Client: My target is a cadherin domain-containing protein from Bacteroidota: MSTIEDDLLPGIDIEPEIELLSVSASQVMAYEDPLVFKIKYLDGDGDLGTEDPDDYTIELVDQRDPGLLIFLYHLSPRAPLNASIAIQGELDIVLDHTILLNAANNAETTTFTLRIRDRAGHWSNTAESGVVTVVE

My starting nanobody, numbered sequentially along the chain, is: QVQLVESGGGLVQPGGSLRLSCAASGSSRRFLIMGWYRQAPGEQRESVASMTYSGNPYYADSVKGRFTISRDNAKNTVALQMNSLKPEDTAVYYCHAIEWKASRFNKYWGQGTQVTVSS

How does it sit?

Consultant: The structures and binding effects are all computed and may be mistaken. In CDR3, the binder's F105 lies against target F71 and H97 to I99, W100 against F71 and L95, and R104 forms a salt bridge with D96. Binder I33 and Y58 cover target L101, while S54 and N56 hydrogen-bond to target D65. This design is our first reference.

Client: Binder Y58 touches target L101 and N102, and F105 also hydrogen-bonds through its backbone to H97. Is Y58F+F105L predicted to be enhancing, neutral or detrimental?

Consultant: Detrimental. F58 keeps its partners, but leucine loses target F71, T98 and the hydrogen bond while picking up Y31. The missing ring may matter, though the mutations aren't separated.

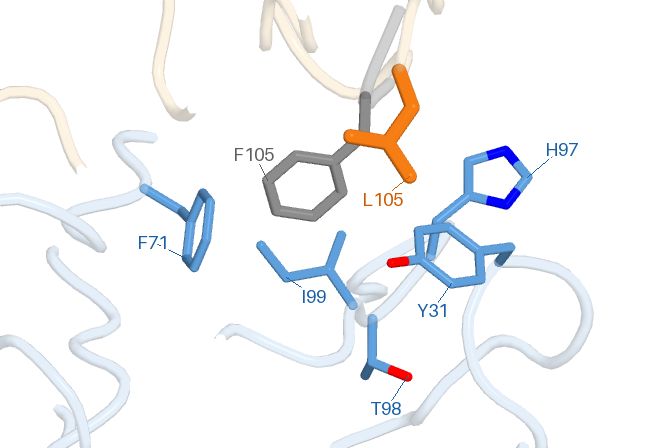
F105L beside target Y31, F71 and H97 to I99, with the old side chain gray, the new orange and target residues blue. Throughout, dashed lines are the polar contacts of just the one model drawn; a bond that most other predictions lack is treated as absent in the text.

Client: Does F105Y alone, at that same patch, lose predicted affinity?

Consultant: Yes, a great deal. Tyrosine keeps the packing and adds target Y31, but the bond to H97 disappears. Its hydroxyl may sit poorly in these largely nonpolar surroundings.

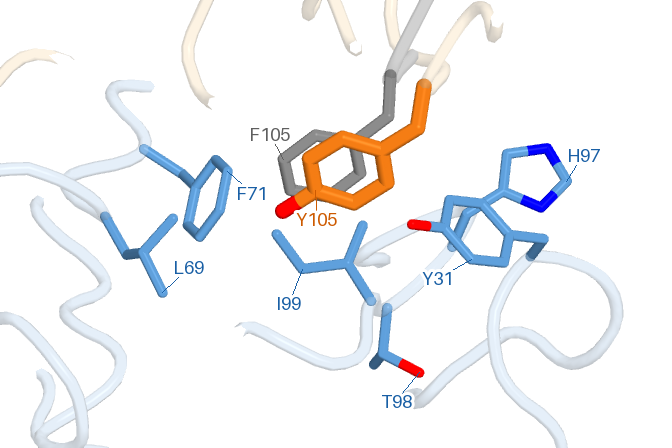
F105Y with target Y31, L69, F71 and H97 to I99.

Client: Binder T52 rests on target L68. Sort T52S+Y58N+F105H: modelled as stronger, weaker or unchanged?

Consultant: Much weaker, with no reliable binding mode. Three contacts become smaller or more polar, plausibly eroding hydrophobic packing.

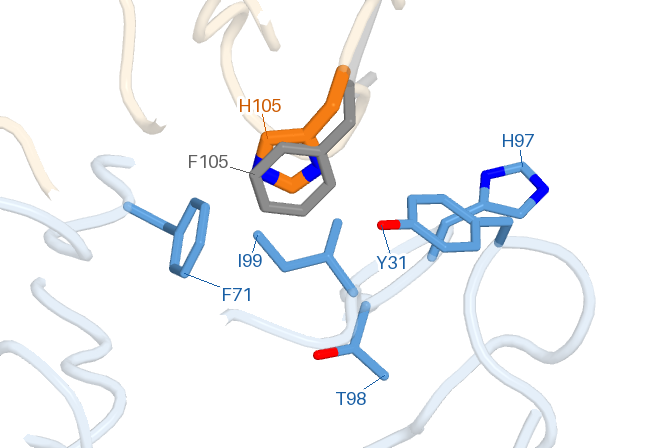
F105H with target Y31, F71 and H97 to I99.

Client: Is Y58L+F105A, replacing the rings on target L101 and F71, a predicted gain?

Consultant: No, it reduces affinity. Binder L58 keeps only target N102, and A105 reaches just Y31 and H97. New packing by binder L32 and W100 apparently cannot compensate.

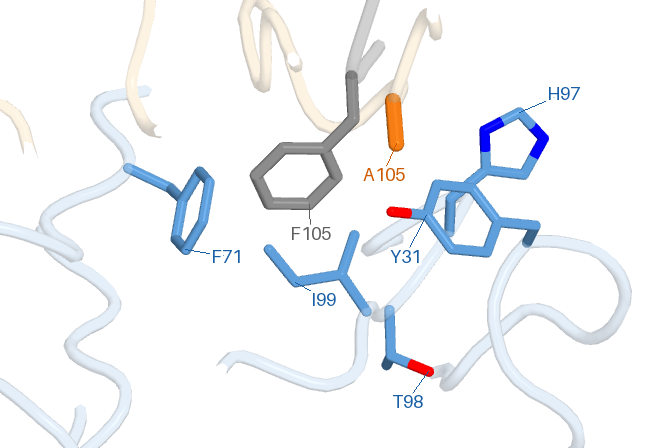
F105A with target Y31, F71 and H97 to I99.

Client: Binder L32 touches target L68. True or false: L32V+Y58F weakens predicted binding.

Consultant: False, it strengthens it and becomes the reference. Both positions keep their partners, and binder Y53 replaces T52 against target L68. Shedding a hydroxyl may suit target L101, but valine could equally be responsible.

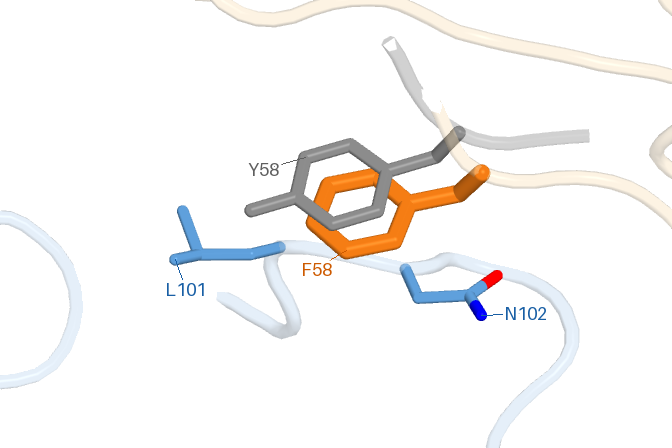
Y58F with target L101 and N102.

Client: Binder I33 and F58 share target L101. How would you classify the predicted effect of I33V+F58I?

Consultant: Strongly detrimental, and no dependable pose emerges. Shrinking both side chains probably leaves that leucine poorly covered.

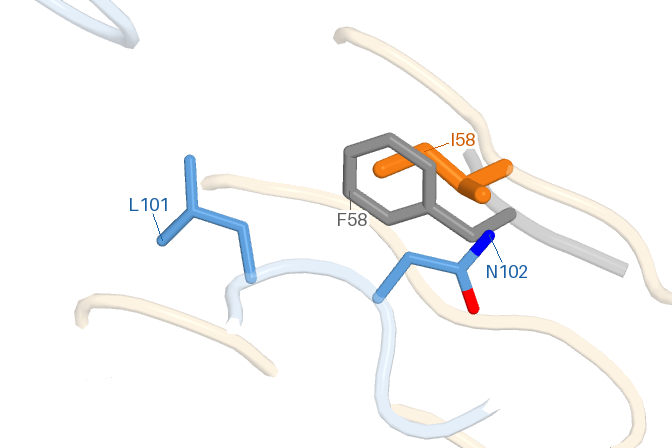
F58I with target L101 and N102.

Client: Binder R104 now touches target H97, and F105 also reaches L69. Does F58H+R104Y+F105W lose affinity in the prediction?

Consultant: Yes, heavily; the binder finds no convincing placement. Tryptophan might crowd its site and histidine might be too polar, but neither is isolated.

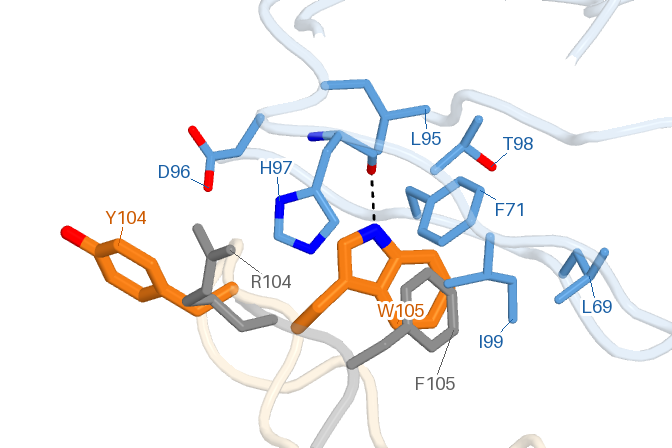
F105W and R104Y with target L69, F71 and L95 to I99.

Client: Binder Y53 lies on target L68, and K107 on Y31. Which predicted bin takes Y53M+K107M?

Consultant: Weaker binder. Both methionines keep those partners and binder T52 regains L68, so the contacts leave the loss unexplained.

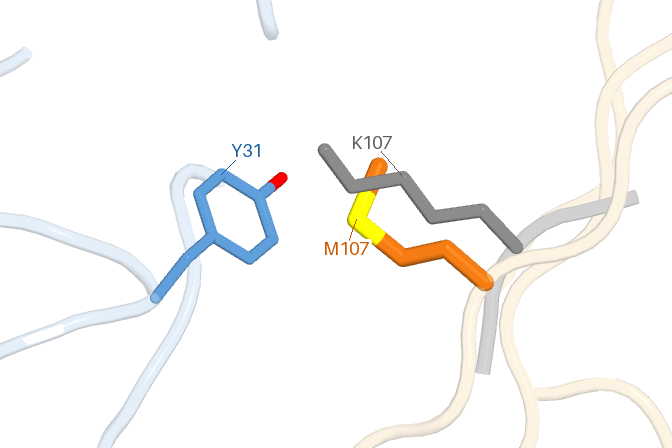
K107M with target Y31.

Client: Is F58P, at the ring covering target L101 and N102, expected to gain affinity?

Consultant: No, it loses a lot. Proline misses L101, and binder F105 loses its bond to target H97. Removing the ring while constraining the backbone may shift the whole fit.

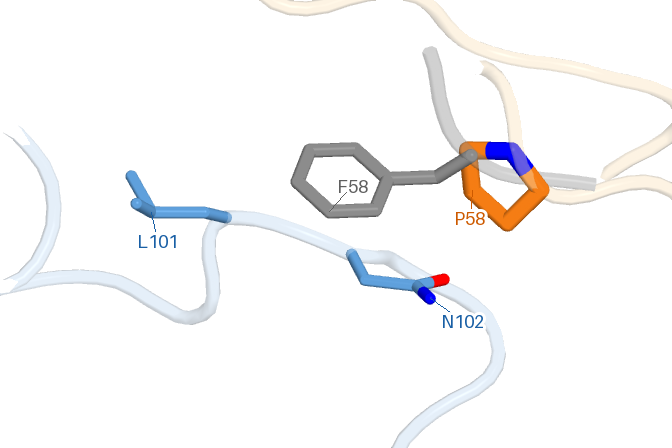
F58P with target L101 and N102.

Client: Binder S103 grazes target D96, while Y53 and R104 touch L68 and H97. True or false: Y53A+S103T+R104S is a weaker predicted binder.

Consultant: False, it is stronger and is the new reference. A53 still meets target L68; T103 and S104 make only light contact. Binder W100 gains target L69 and a hydrogen bond to H97's backbone, while F105 gives up L69, F71 and its own bond. Smaller side chains may let CDR3 resettle.

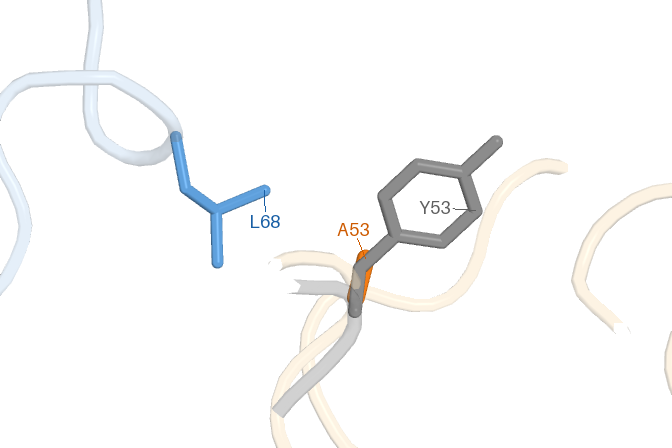
Y53A with target L68.

Client: Binder W100 now spans target L69, F71, L95 and H97 to I99, and S50 brushes L101. Is S50T+W100F computed as enhancing, neutral or detrimental?

Consultant: Detrimental. T50 remains peripheral, and F100 retains only target F71 and L95. Phenylalanine's side chain cannot donate the hydrogen bond, which may contribute.

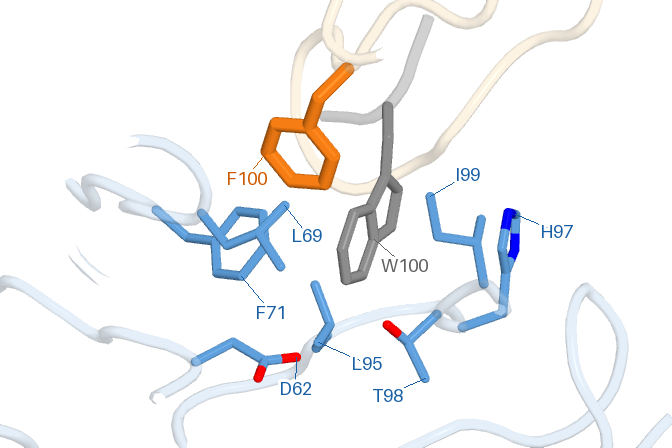
W100F with target D62, L69, F71, L95 and H97 to I99.

Client: Binder T52 skims target D65 and L68, S104 skims H97, and F58 covers L101. Does T52D+F58D+S104A lose predicted affinity?

Consultant: Yes, severely, leaving no trustworthy pose. Carboxylates beside target D65 and against a leucine probably bring repulsion and costly burial of charge.

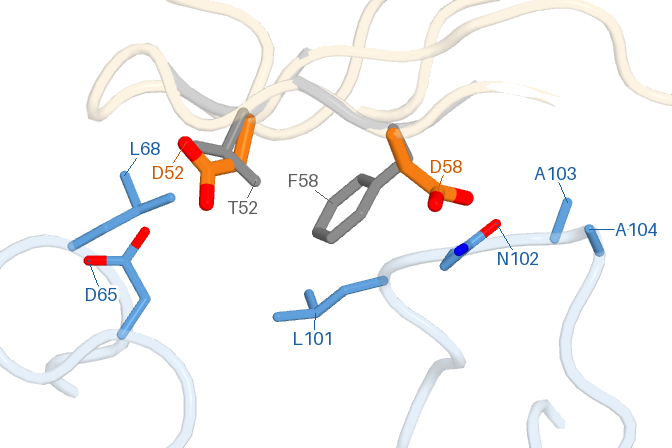
F58D and T52D laid onto the earlier design's pose, with target D65, L68 and L101 to A104.

Client: Binder V32 touches target L68; A102 meets F71 and Y73 and shares a backbone hydrogen bond with D96. Is V32R+A102W modelled as stronger, weaker or unchanged?

Consultant: Far weaker, with no settled pose. A charge against leucine, or a bulky ring in alanine's space, could be the cause.

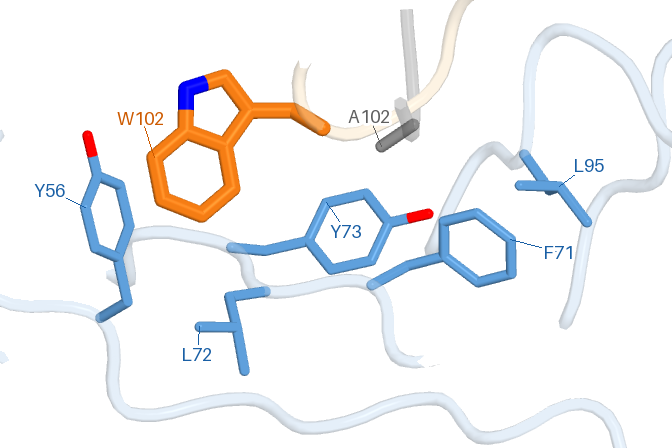
A102W with target Y56, F71, L72, Y73 and L95.

Client: Binder I98 lightly touches target Y31 and I99, F105 sits on Y31 and H97, and T52 borders D65. Is T52D+I98L+F105L a predicted gain?

Consultant: No, a large loss. L98 has no stable contact, L105 trades target H97 for I99, and D52 meets L101. Binder S54 loses target D65 and F58 loses L101, suggesting the new charge displaces CDR2.

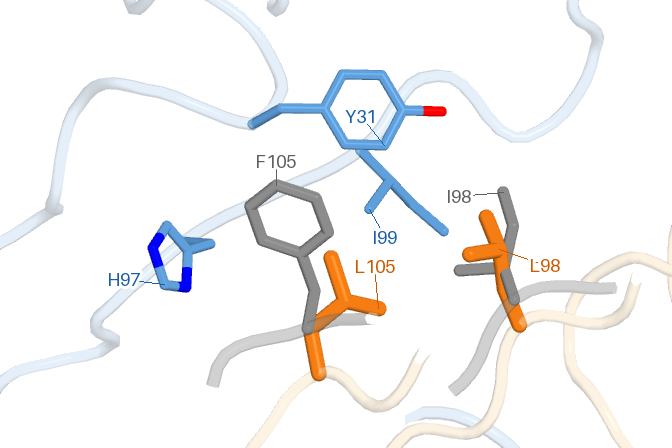
F105L and I98L with target Y31, H97 and I99.

Client: True or false: W100Q, replacing the broad contact around target F71 and the bond to H97, weakens predicted binding.

Consultant: False, it strengthens it and becomes the reference. Glutamine touches target F71 and hydrogen-bonds to I70's backbone. Binder T103 gains target Y73 and a backbone bond with D96, while I98 packs against target I99. Glutamine and tryptophan both offer a donor that phenylalanine lacks, and the slimmer one may let the loop fit better.

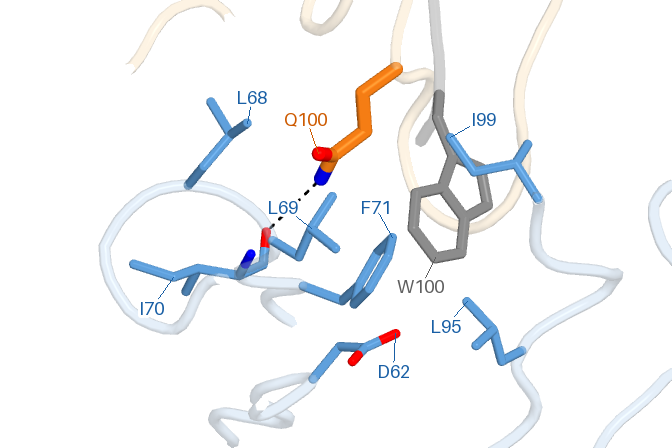
W100Q with target D62, L68 to F71, L95 and I99.

Client: Binder N56 now only grazes target D65. How do you classify the predicted effect of N56K?

Consultant: Neutral, so the reference stays. Lysine forms no lasting contact despite the nearby acid, perhaps because it stays in solvent.

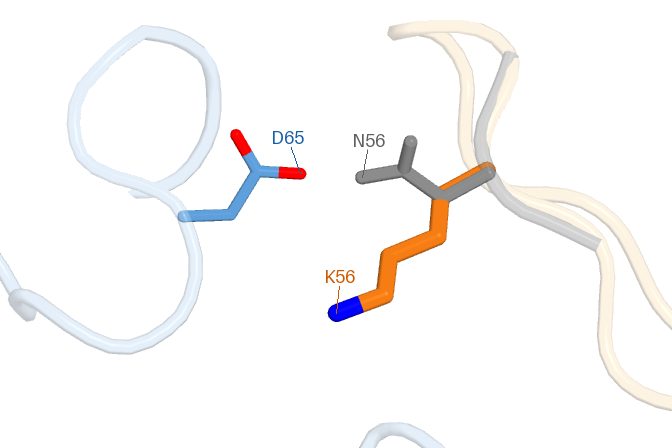
N56K with target D65.

Client: Binder T52 brushes target D65 and L68, A102 brushes F71, and T103 holds Y73 and D96. Does T52H+A102F+T103I lose predicted affinity?

Consultant: Yes, sharply, and its placement is uncertain. Isoleucine lacks threonine's hydroxyl for bonding to target D96, and the added rings may crowd the interface.

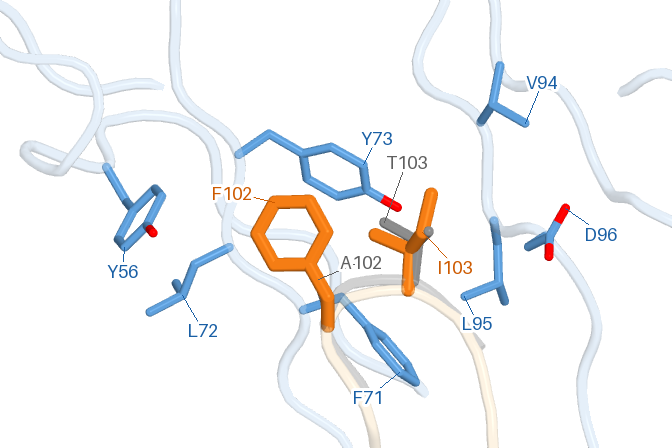
T103I and A102F with target Y56, F71 to Y73 and V94 to D96.

Client: Which design is best overall?

Consultant: The one carrying L32V+Y53A+Y58F+W100Q+S103T+R104S, predicted to bind far better than the start, with a confidently modelled interface: QVQLVESGGGLVQPGGSLRLSCAASGSSRRFVIMGWYRQAPGEQRESVASMTASGNPFYADSVKGRFTISRDNAKNTVALQMNSLKPEDTAVYYCHAIEQKATSFNKYWGQGTQVTVSS

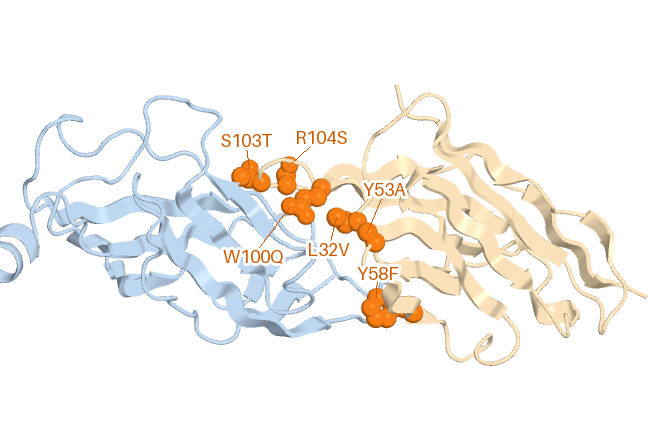
The final complex, with the target pale blue, the binder pale orange and side chains differing from the start as orange spheres.

Client: What does this target want from a binder?

Consultant: The predictions favor hydrophobic packing edged with hydrogen bonds. On the binder, that means phenylalanine at 105 against target L69, F71 and H97 to I99, and phenylalanine at 58 with I33 over target L101. Binder V32, I98 and K107 cover target L68, I99 and Y31, respectively. The polar anchors are binder Q100 to target I70's backbone, T103 to D96 and S54 to D65.

They disfavor tyrosine at binder position 105 and proline at 58. Less certainly, since these came in combinations, avoid other replacements of those two phenylalanines, acids at 52 or 58, arginine at 32 and large rings at 102.